Student: A glutamate on a helix of this bacterial ferredoxin meets both chains of an antibody Fv, hydrogen-bonding to a heavy-chain (HC) histidine and forming a salt bridge with a light-chain (LC) arginine.

The target is: MSEGSGKLKENQPGKYYVDQDCIGCMLCSEIAPDNFRSTVDIDCEVEYNFVYKQPSTKQEEDLCEESMDVCPVGAIVDNGKGAR

The starting Fv is: VH: EVQLQQSGPELVQPGASVKISCKTSGYDFTSLYMHWVKQSHGKSLEWIGGINPIDDRISYKQSFKDKATLTVDKSSSTAYMELNSLTSEDSAVYYCATFVRGYWGQGTLVTVSA VL: DILLTQSPAILSVSPGERVSFSCRASQSVYDLLHWFQQRINGSPRLLIEYTSRLKSGIPSRFSGSGSGTDFTLTINSVESEDIADYYCQQSLSSQRTFGSGTKLEIK

Backbone model:
């Protein structure tokens, strides 16, 4: 079971977060653009995604769940409520 | 019912610009990226770029960075693509699409006459 | 860019036959491979997303399989309405790419 130890620091606190397994495919930011955002590292080589806003509506929650479902490496996790 | 209704065909002179509209209805415009795709006659589909309708962040295919400009108007749920400095190689059908969910416009034929 | 190679360029079959379309990626795209149908004078239509997930409203005679670099779209029993070009697309990269297409013809 993955814990918050791999959580990317840019994630806003809350239920959903992106961990270090993210491969930078931007799929979650395209599915749930209200909640996920893409960025590049300081070397501009790898984009990764993070939660910039936790979902506040049912529609947003459904899209966040879809993002988690389709992530090919399982980098989106929904057990972050205890990790600020 | 979801619709992506594009503006009509364009017949233009070389060197001109054209702005194609993609008016959406039936879904929340800001919930999905809008993409643009080029299809030259008898050829495959070529991705041009995509725009985040919330914050206007844009990704372009490198070869289109100086050719295309993507914008959105949230108040009218409409996406736009402007093509500048047109040449005969720009003659194609152009589509707007939300790859997520598979919504596609009907296409806009642009013909650049010599 | 991730290159998608479709083969063959043309498939010519009789109604009711089973056909398969091949798409090969130049690198692993995991399961982020999607299939589109384009009828003459029509817009692309999403058939299969994420390798094998049949889009709502698409007939069950369509199916998809594969992983990594080798992907297949299959029509179990071809119907005349299936005459179209078929394209694969990868979504691993924000730089989306499409295959060159396979034309399906009915004898």

Tutor: That is target Glu30, held by HC His35 and LC Arg96. Numbering runs sequentially along each chain, not by an antibody scheme. Every structure and outcome here is a computed estimate, not a measurement. Each variant is compared with its parent, the best design so far.

Student: HC Arg57, in CDR-H2, hydrogen-bonds to the backbone of target Ser38 and lies near the like-charged Arg37. What does HC Arg57→Tyr do?

Tutor: Predicted affinity falls. No reliable pose emerges to explain why, but removing the charge repulsion is not enough here.

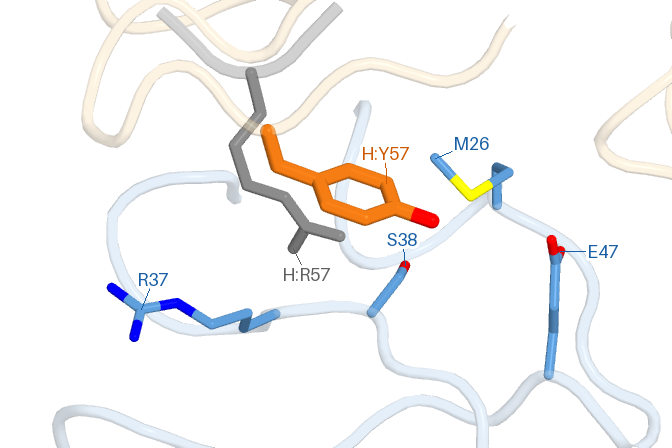
HC Arg57→Tyr, with the old side chain gray, the new one orange, and target Met26, Arg37, Ser38 and Glu47 blue. Here and below, any dashes link polar atoms that lie close in one sampled model; the discussion ignores those that don't recur across predictions.

Student: HC Asp28, in CDR-H1, hydrogen-bonds to target Gln59. What about HC Asp28→Lys?

Tutor: It scores below the parent. Losing that bond may matter, though the lysine cannot be placed with confidence.

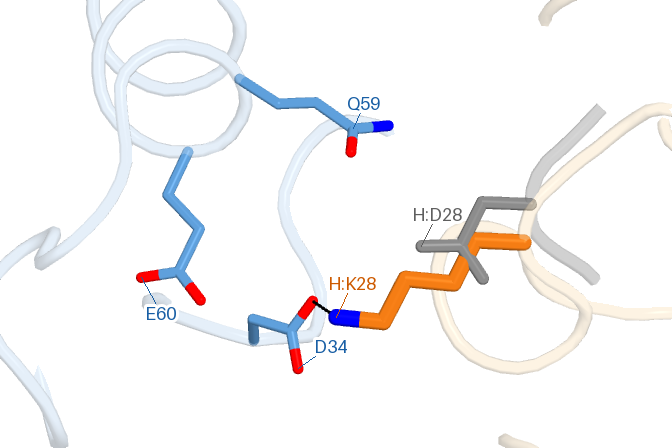
HC Asp28→Lys, with target Asp34, Gln59 and Glu60.

Student: LC Tyr30, in CDR-L1, rests against target Ile23, Pro72 and Val73. How does LC Tyr30→Trp fare?

Tutor: The modelled interaction gets much weaker, and the pose is uncertain. Perhaps the larger indole cannot fit this nonpolar patch as tyrosine does.

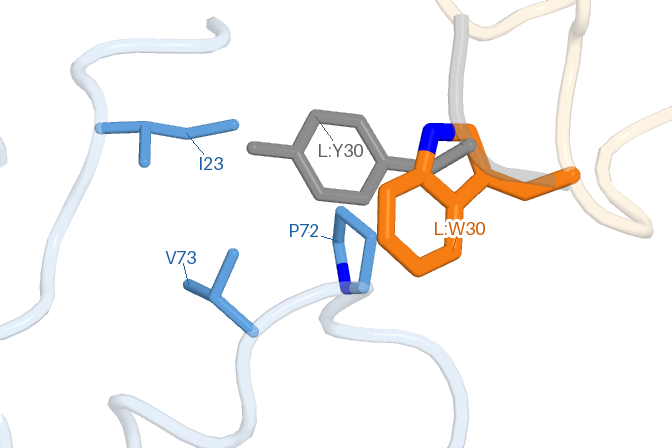
LC Tyr30→Trp, with target Ile23, Pro72 and Val73.

Student: Consider HC Asn52→Arg + HC Val100→Tyr + LC Leu32→Ile + LC Tyr50→Leu. On the target, the asparagine grazes Pro33, the valine contacts Glu30 and Ile31, the leucine meets Pro72, and the tyrosine covers Leu27 and Val70.

Tutor: Predicted affinity falls sharply, leaving the starting design as parent. The two enlarged side chains may crowd the interface, but without a dependable structure no single substitution can be blamed.

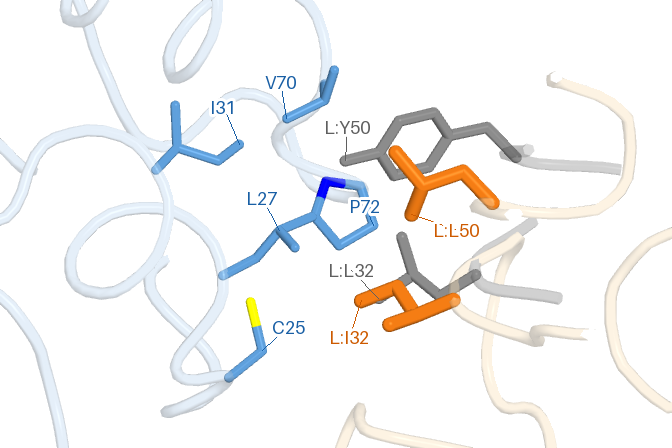
LC Leu32→Ile + LC Tyr50→Leu, with target Leu27, Val70 and Pro72.

Student: And HC Tyr33→Trp + HC Arg57→Tyr + HC Val100→Ile + LC Ser91→Met? HC Tyr33 lies over target Ser29, Glu30 and Pro33, and LC Ser91 just brushes target Cys25 and Leu27. The arginine and valine sit as described.

Tutor: Predicted affinity rises, and this becomes the parent. HC Trp33 lies against target Ser29 and Glu30, hydrogen-bonding to the Ser29 backbone. HC Tyr57 contacts target Ser38 and Thr39 and hydrogen-bonds to Glu47. HC Ile100 keeps the valine's partners, while LC Met91 reaches target Leu27. LC Arg96 also gains a bond to the backbone of target Cys25, although LC Tyr30 and Tyr50 lose some packing.

Fuller packing and new hydrogen bonds probably outweigh those losses. HC Tyr57 scores lower when introduced alone, so either it depends on its companions or they offset its cost.

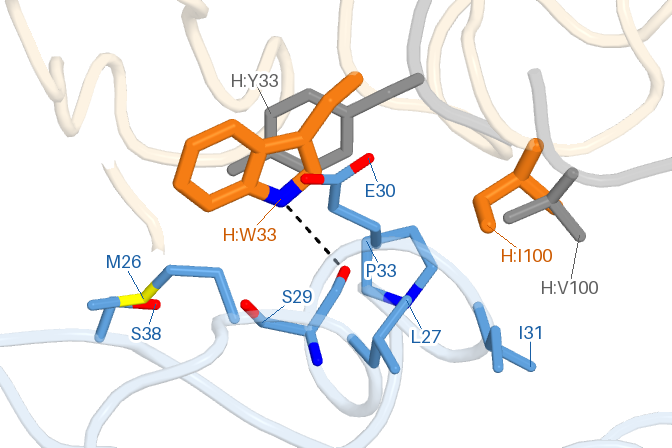
HC Tyr33→Trp + HC Val100→Ile, with target Ser29, Glu30, Ile31 and Pro33.

Student: In this parent, HC Asp28 has no consistent target partner. What does HC Asp28→Lys do here?

Tutor: The modelled interaction gets stronger, and the lysine is carried forward. It forms a salt bridge with target Asp34. The same substitution scores lower in the starting design, plausibly because the aspartate there has a hydrogen bond to give up, whereas here it has none.

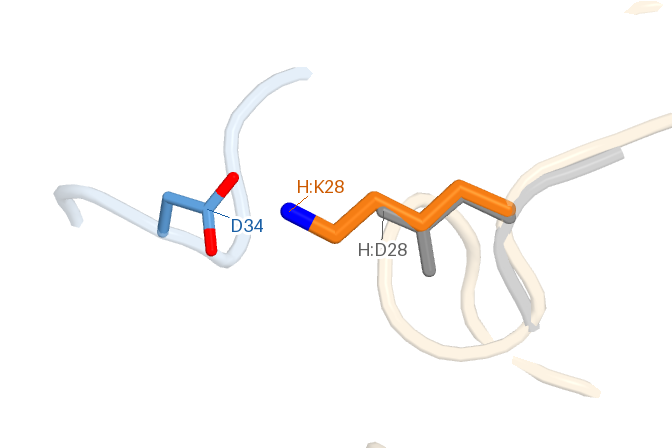
HC Asp28→Lys, with target Asp34.

Student: LC Tyr50, in CDR-L2, now leans on target Val70. What happens with LC Tyr50→Ile?

Tutor: Predicted affinity is lower. Isoleucine loses target Val70 and only skims Leu27, and a hydrogen bond from HC Ser59 to target Glu47 disappears. A shorter, branched side chain seems to lack the ring's reach.

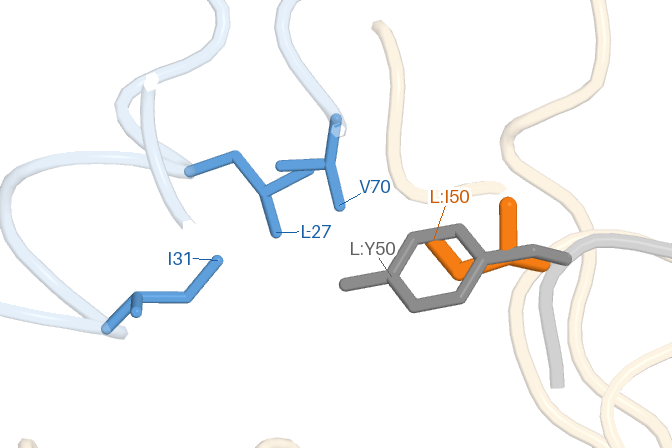
LC Tyr50→Ile, with target Leu27, Ile31 and Val70.

Student: HC Leu32→Phe + LC Tyr50→Lys replaces that tyrosine along with a leucine that hardly reaches target Glu30 and Pro33. How does it compare?

Tutor: It scores far below the parent. The phenylalanine stays marginal, while the lysine contacts target Val70 and hydrogen-bonds to its backbone. Packing shifts elsewhere: LC Tyr30 regains target Ile23 and Val73, but HC Trp33 trades target Ser29 for Met26, and HC Tyr57 comes off target Ser38 and Thr39. Those heavy-chain losses may be the cost, and either substitution could cause them.

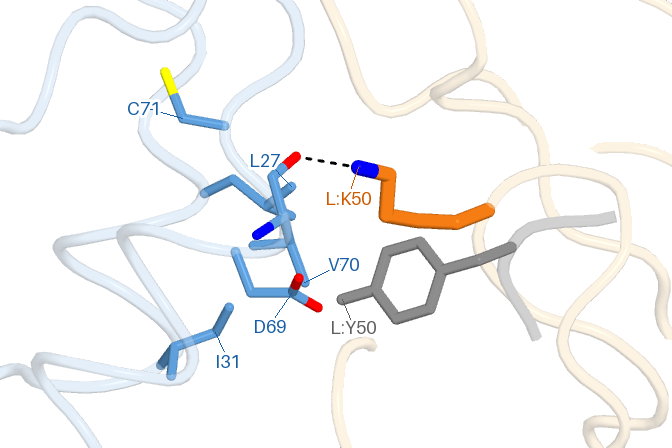
LC Tyr50→Lys, with target Leu27, Asp69 and Val70.

Student: What about HC Ile54→Lys + LC Leu92→Ala? The isoleucine touches target Pro33, and the leucine, in CDR-L3, touches target Ile23 and Pro72.

Tutor: Predicted affinity is higher, so both enter the parent. HC Lys54 keeps the contact with target Pro33 and adds a salt bridge to Asp34. Lysine suits such a spot, offering a hydrocarbon stem to the proline and a charged tip to the acid. LC Ala92 makes little contact, but LC Tyr30 recovers target Ile23 and Val73, and LC Leu32 gains target Cys25. The smaller residue may let its neighbors settle, although the two contributions cannot be separated.

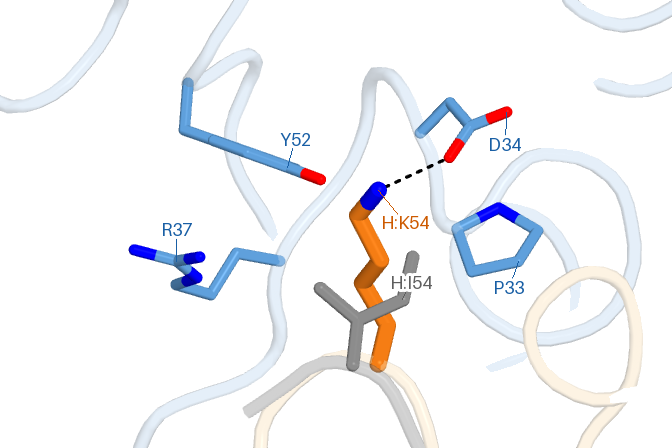
HC Ile54→Lys, with target Pro33, Asp34 and Arg37.

Student: HC Lys54→Ile + LC Ser94→Asn reverses that lysine substitution and replaces a serine that touches target Met26 and hydrogen-bonds to Glu47. What follows?

Tutor: The modelled interaction weakens. Asparagine preserves both of the serine's interactions, while isoleucine lies against target Pro33, Asp34 and Arg37 without a salt bridge. The missing charge pair is the likeliest cause, though the asparagine could contribute.

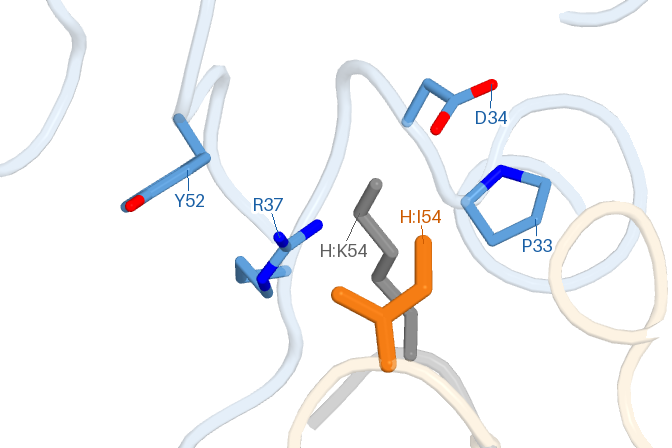
HC Lys54→Ile, with target Pro33, Asp34 and Arg37.

Student: Take HC Tyr57→Asp + LC Arg96→Lys. The tyrosine engages target Ser38, Thr39 and Glu47, and the arginine links target Glu30 and the Cys25 backbone.

Tutor: Predicted affinity falls steeply. Aspartate scarcely reaches target Ser38, and lysine keeps the backbone bond but loses the salt bridge to target Glu30. Arginine's broad guanidinium group probably serves two partners more easily, and aspartate may also be repelled by target Glu47.

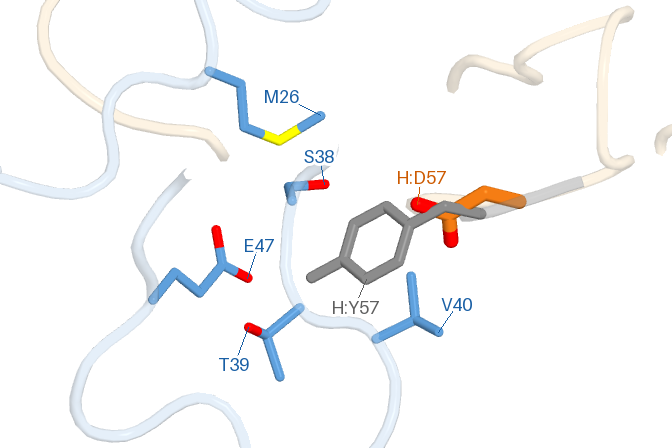
HC Tyr57→Asp, with target Ser38, Thr39 and Glu47.

Student: How about HC Ser31→Ala + LC Tyr50→Arg? The serine lightly brushes target Glu30, Ile31 and Pro33, and the tyrosine still rests on target Val70.

Tutor: That scores below the parent. Alanine stays peripheral, and arginine keeps target Val70 while adding a salt bridge to Asp69. However, HC Lys54 loses target Pro33 and LC Leu32 loses target Cys25. Since LC Arg53 already pairs with that aspartate, a second positive charge may add little.

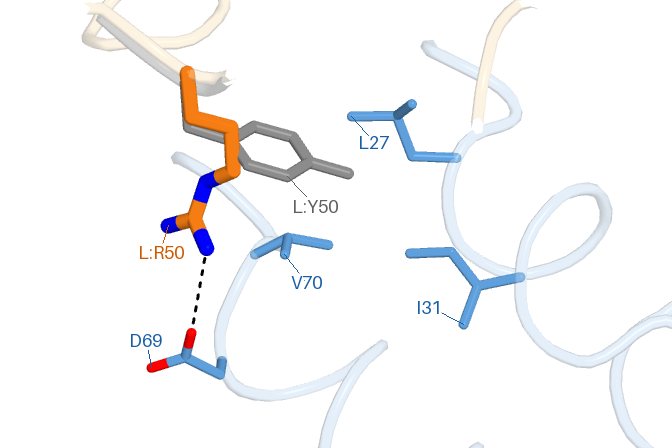
LC Tyr50→Arg, with target Asp69 and Val70.

Student: HC Ile100, in CDR-H3, sits against target Glu30 and Ile31. What does HC Ile100→Val do alone?

Tutor: Predicted affinity falls. Valine touches the same residues, so no lost partner explains it. This variant does isolate a benefit of isoleucine, whose extra carbon presumably fills the space better.

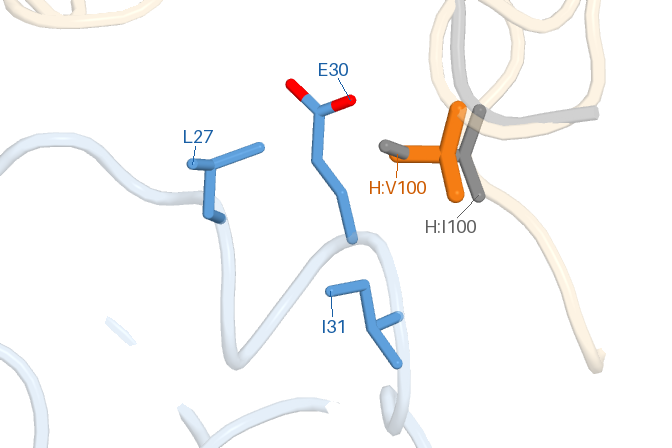
HC Ile100→Val, with target Leu27, Glu30 and Ile31.

Student: And HC Tyr57→Leu + LC Met91→Asn? The tyrosine spans target Ser38, Thr39 and Glu47, and the methionine contacts target Leu27.

Tutor: The modelled interaction becomes far weaker. Leucine touches target Ser38 and Val40 but cannot hydrogen-bond to Glu47, and asparagine makes only glancing contacts. LC Ser94 and Arg96 also lose their hydrogen bonds to target Glu47 and Cys25, respectively. Removing both a hydroxyl and a nonpolar contact may loosen the surrounding network.

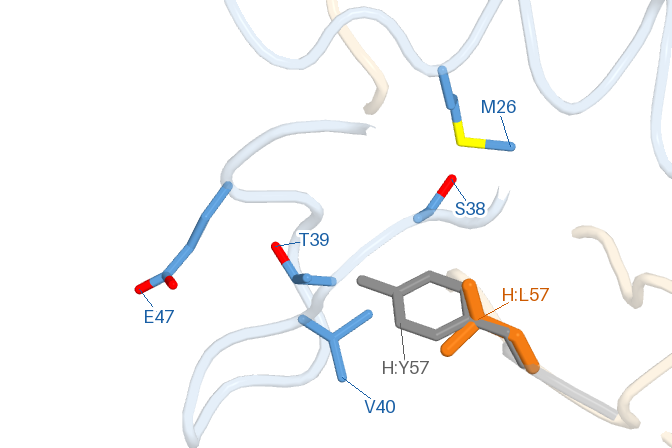
HC Tyr57→Leu, with target Ser38, Val40 and Glu47.

Student: What of HC Tyr57→Glu + HC Ser59→Ala + LC Tyr30→Val + LC Ser94→Arg? HC Tyr57 and LC Ser94 hydrogen-bond to target Glu47, which HC Ser59 only grazes, and LC Tyr30 covers target Ile23, Pro72 and Val73.

Tutor: Predicted affinity is much lower, with no trustworthy pose. Placing an acid near target Glu47 and removing two aromatic rings are plausible causes.

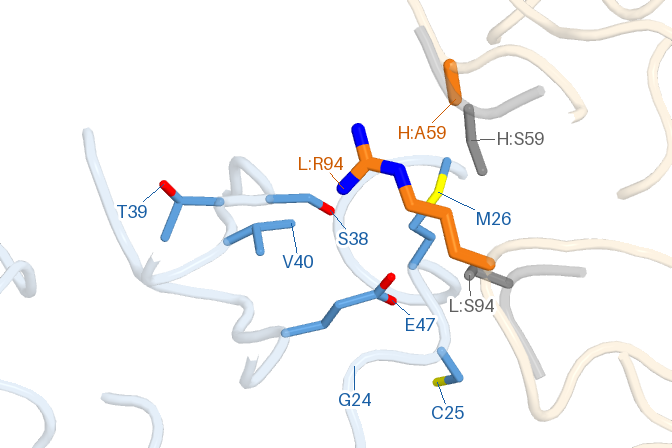
LC Ser94→Arg + HC Ser59→Ala, with target Met26 and Glu47.

Student: LC Arg96 holds target Glu30 and the Cys25 backbone. How does LC Arg96→Glu fare?

Tutor: It scores far below the parent. The geometry is unresolved, but reversing the charge would replace a salt bridge with repulsion from target Glu30.

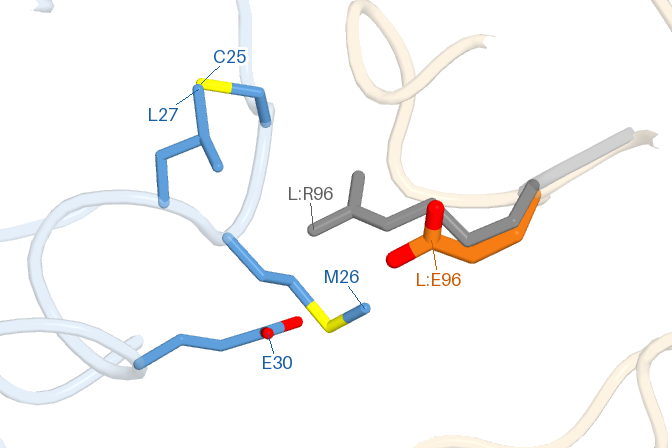
LC Arg96→Glu, with target Cys25 and Glu30.

Student: Consider HC Thr30→Tyr + HC Ser31→Ala + HC Arg101→Lys + LC Tyr30→Glu. The threonine and serine skim target Pro33, the arginine pairs with target Glu66, and the tyrosine covers the patch around target Pro72.

Tutor: Predicted affinity falls a long way, and the parent stays. The new contacts are too uncertain to describe. Glutamate probably suits that nonpolar patch poorly, but the other substitutions may share the blame.

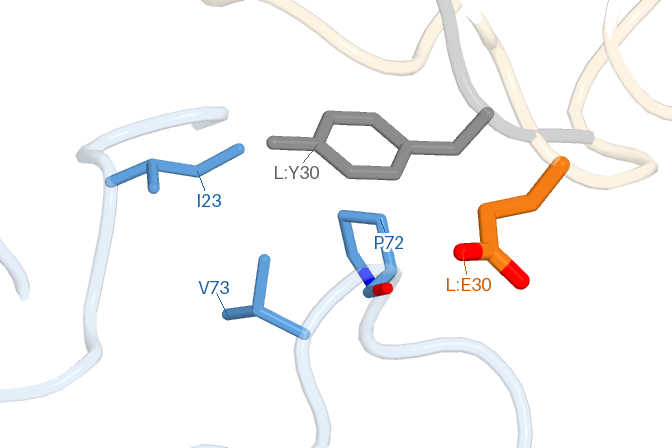
LC Tyr30→Glu, with target Ile23, Pro72 and Val73.

Student: Which design is best overall?

Tutor: The one carrying HC Asp28→Lys + HC Tyr33→Trp + HC Ile54→Lys + HC Arg57→Tyr + HC Val100→Ile + LC Ser91→Met + LC Leu92→Ala. Its predicted affinity is far higher than the starting design's, and its interface is modelled with moderate confidence.

Its sequence is: VH: EVQLQQSGPELVQPGASVKISCKTSGYKFTSLWMHWVKQSHGKSLEWIGGINPKDDYISYKQSFKDKATLTVDKSSSTAYMELNSLTSEDSAVYYCATFIRGYWGQGTLVTVSA VL: DILLTQSPAILSVSPGERVSFSCRASQSVYDLLHWFQQRINGSPRLLIEYTSRLKSGIPSRFSGSGSGTDFTLTINSVESEDIADYYCQQMASSQRTFGSGTKLEIK

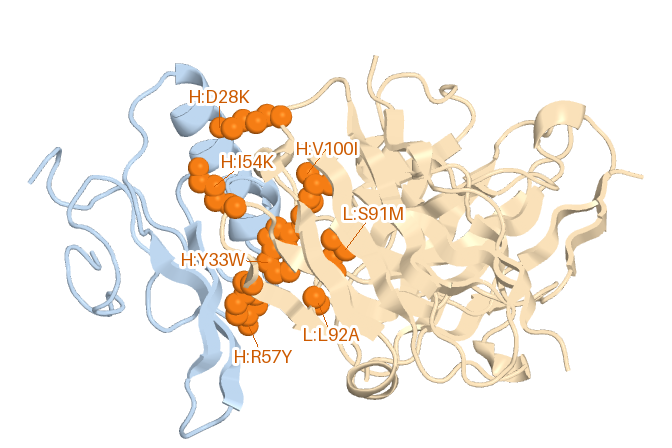
The final complex, with the target pale blue, the binder pale orange, and side chains that differ from the start as orange spheres.

Student: So what does this target want from a binder?

Tutor: The predictions favor well-placed positive charges facing its acids: LC Arg96 for target Glu30, supported by a hydrogen bond from HC His35, and HC Lys28 and Lys54 for target Asp34. HC Arg101 and LC Arg53 pair with target Glu66 and Asp69, and HC Asp55 with target Arg37, though none of these is varied alone.

They also favor closely fitted packing: HC Trp33 and Ile100 against the helix bearing target Glu30, LC Met91 on target Leu27, and LC Tyr30 and Tyr50 on the nonpolar surface around target Pro72 and Val70. HC Tyr57 and LC Ser94 supply hydroxyls to target Glu47.

They disfavor an acid at LC position 96, tryptophan at LC position 30 and a smaller side chain at HC position 100. Every variant replacing LC Tyr30, LC Tyr50 or HC Tyr57 scores lower, even when it adds a salt bridge. Judge each substitution in its current surroundings, because the same change can lower predicted affinity in one parent and raise it in another.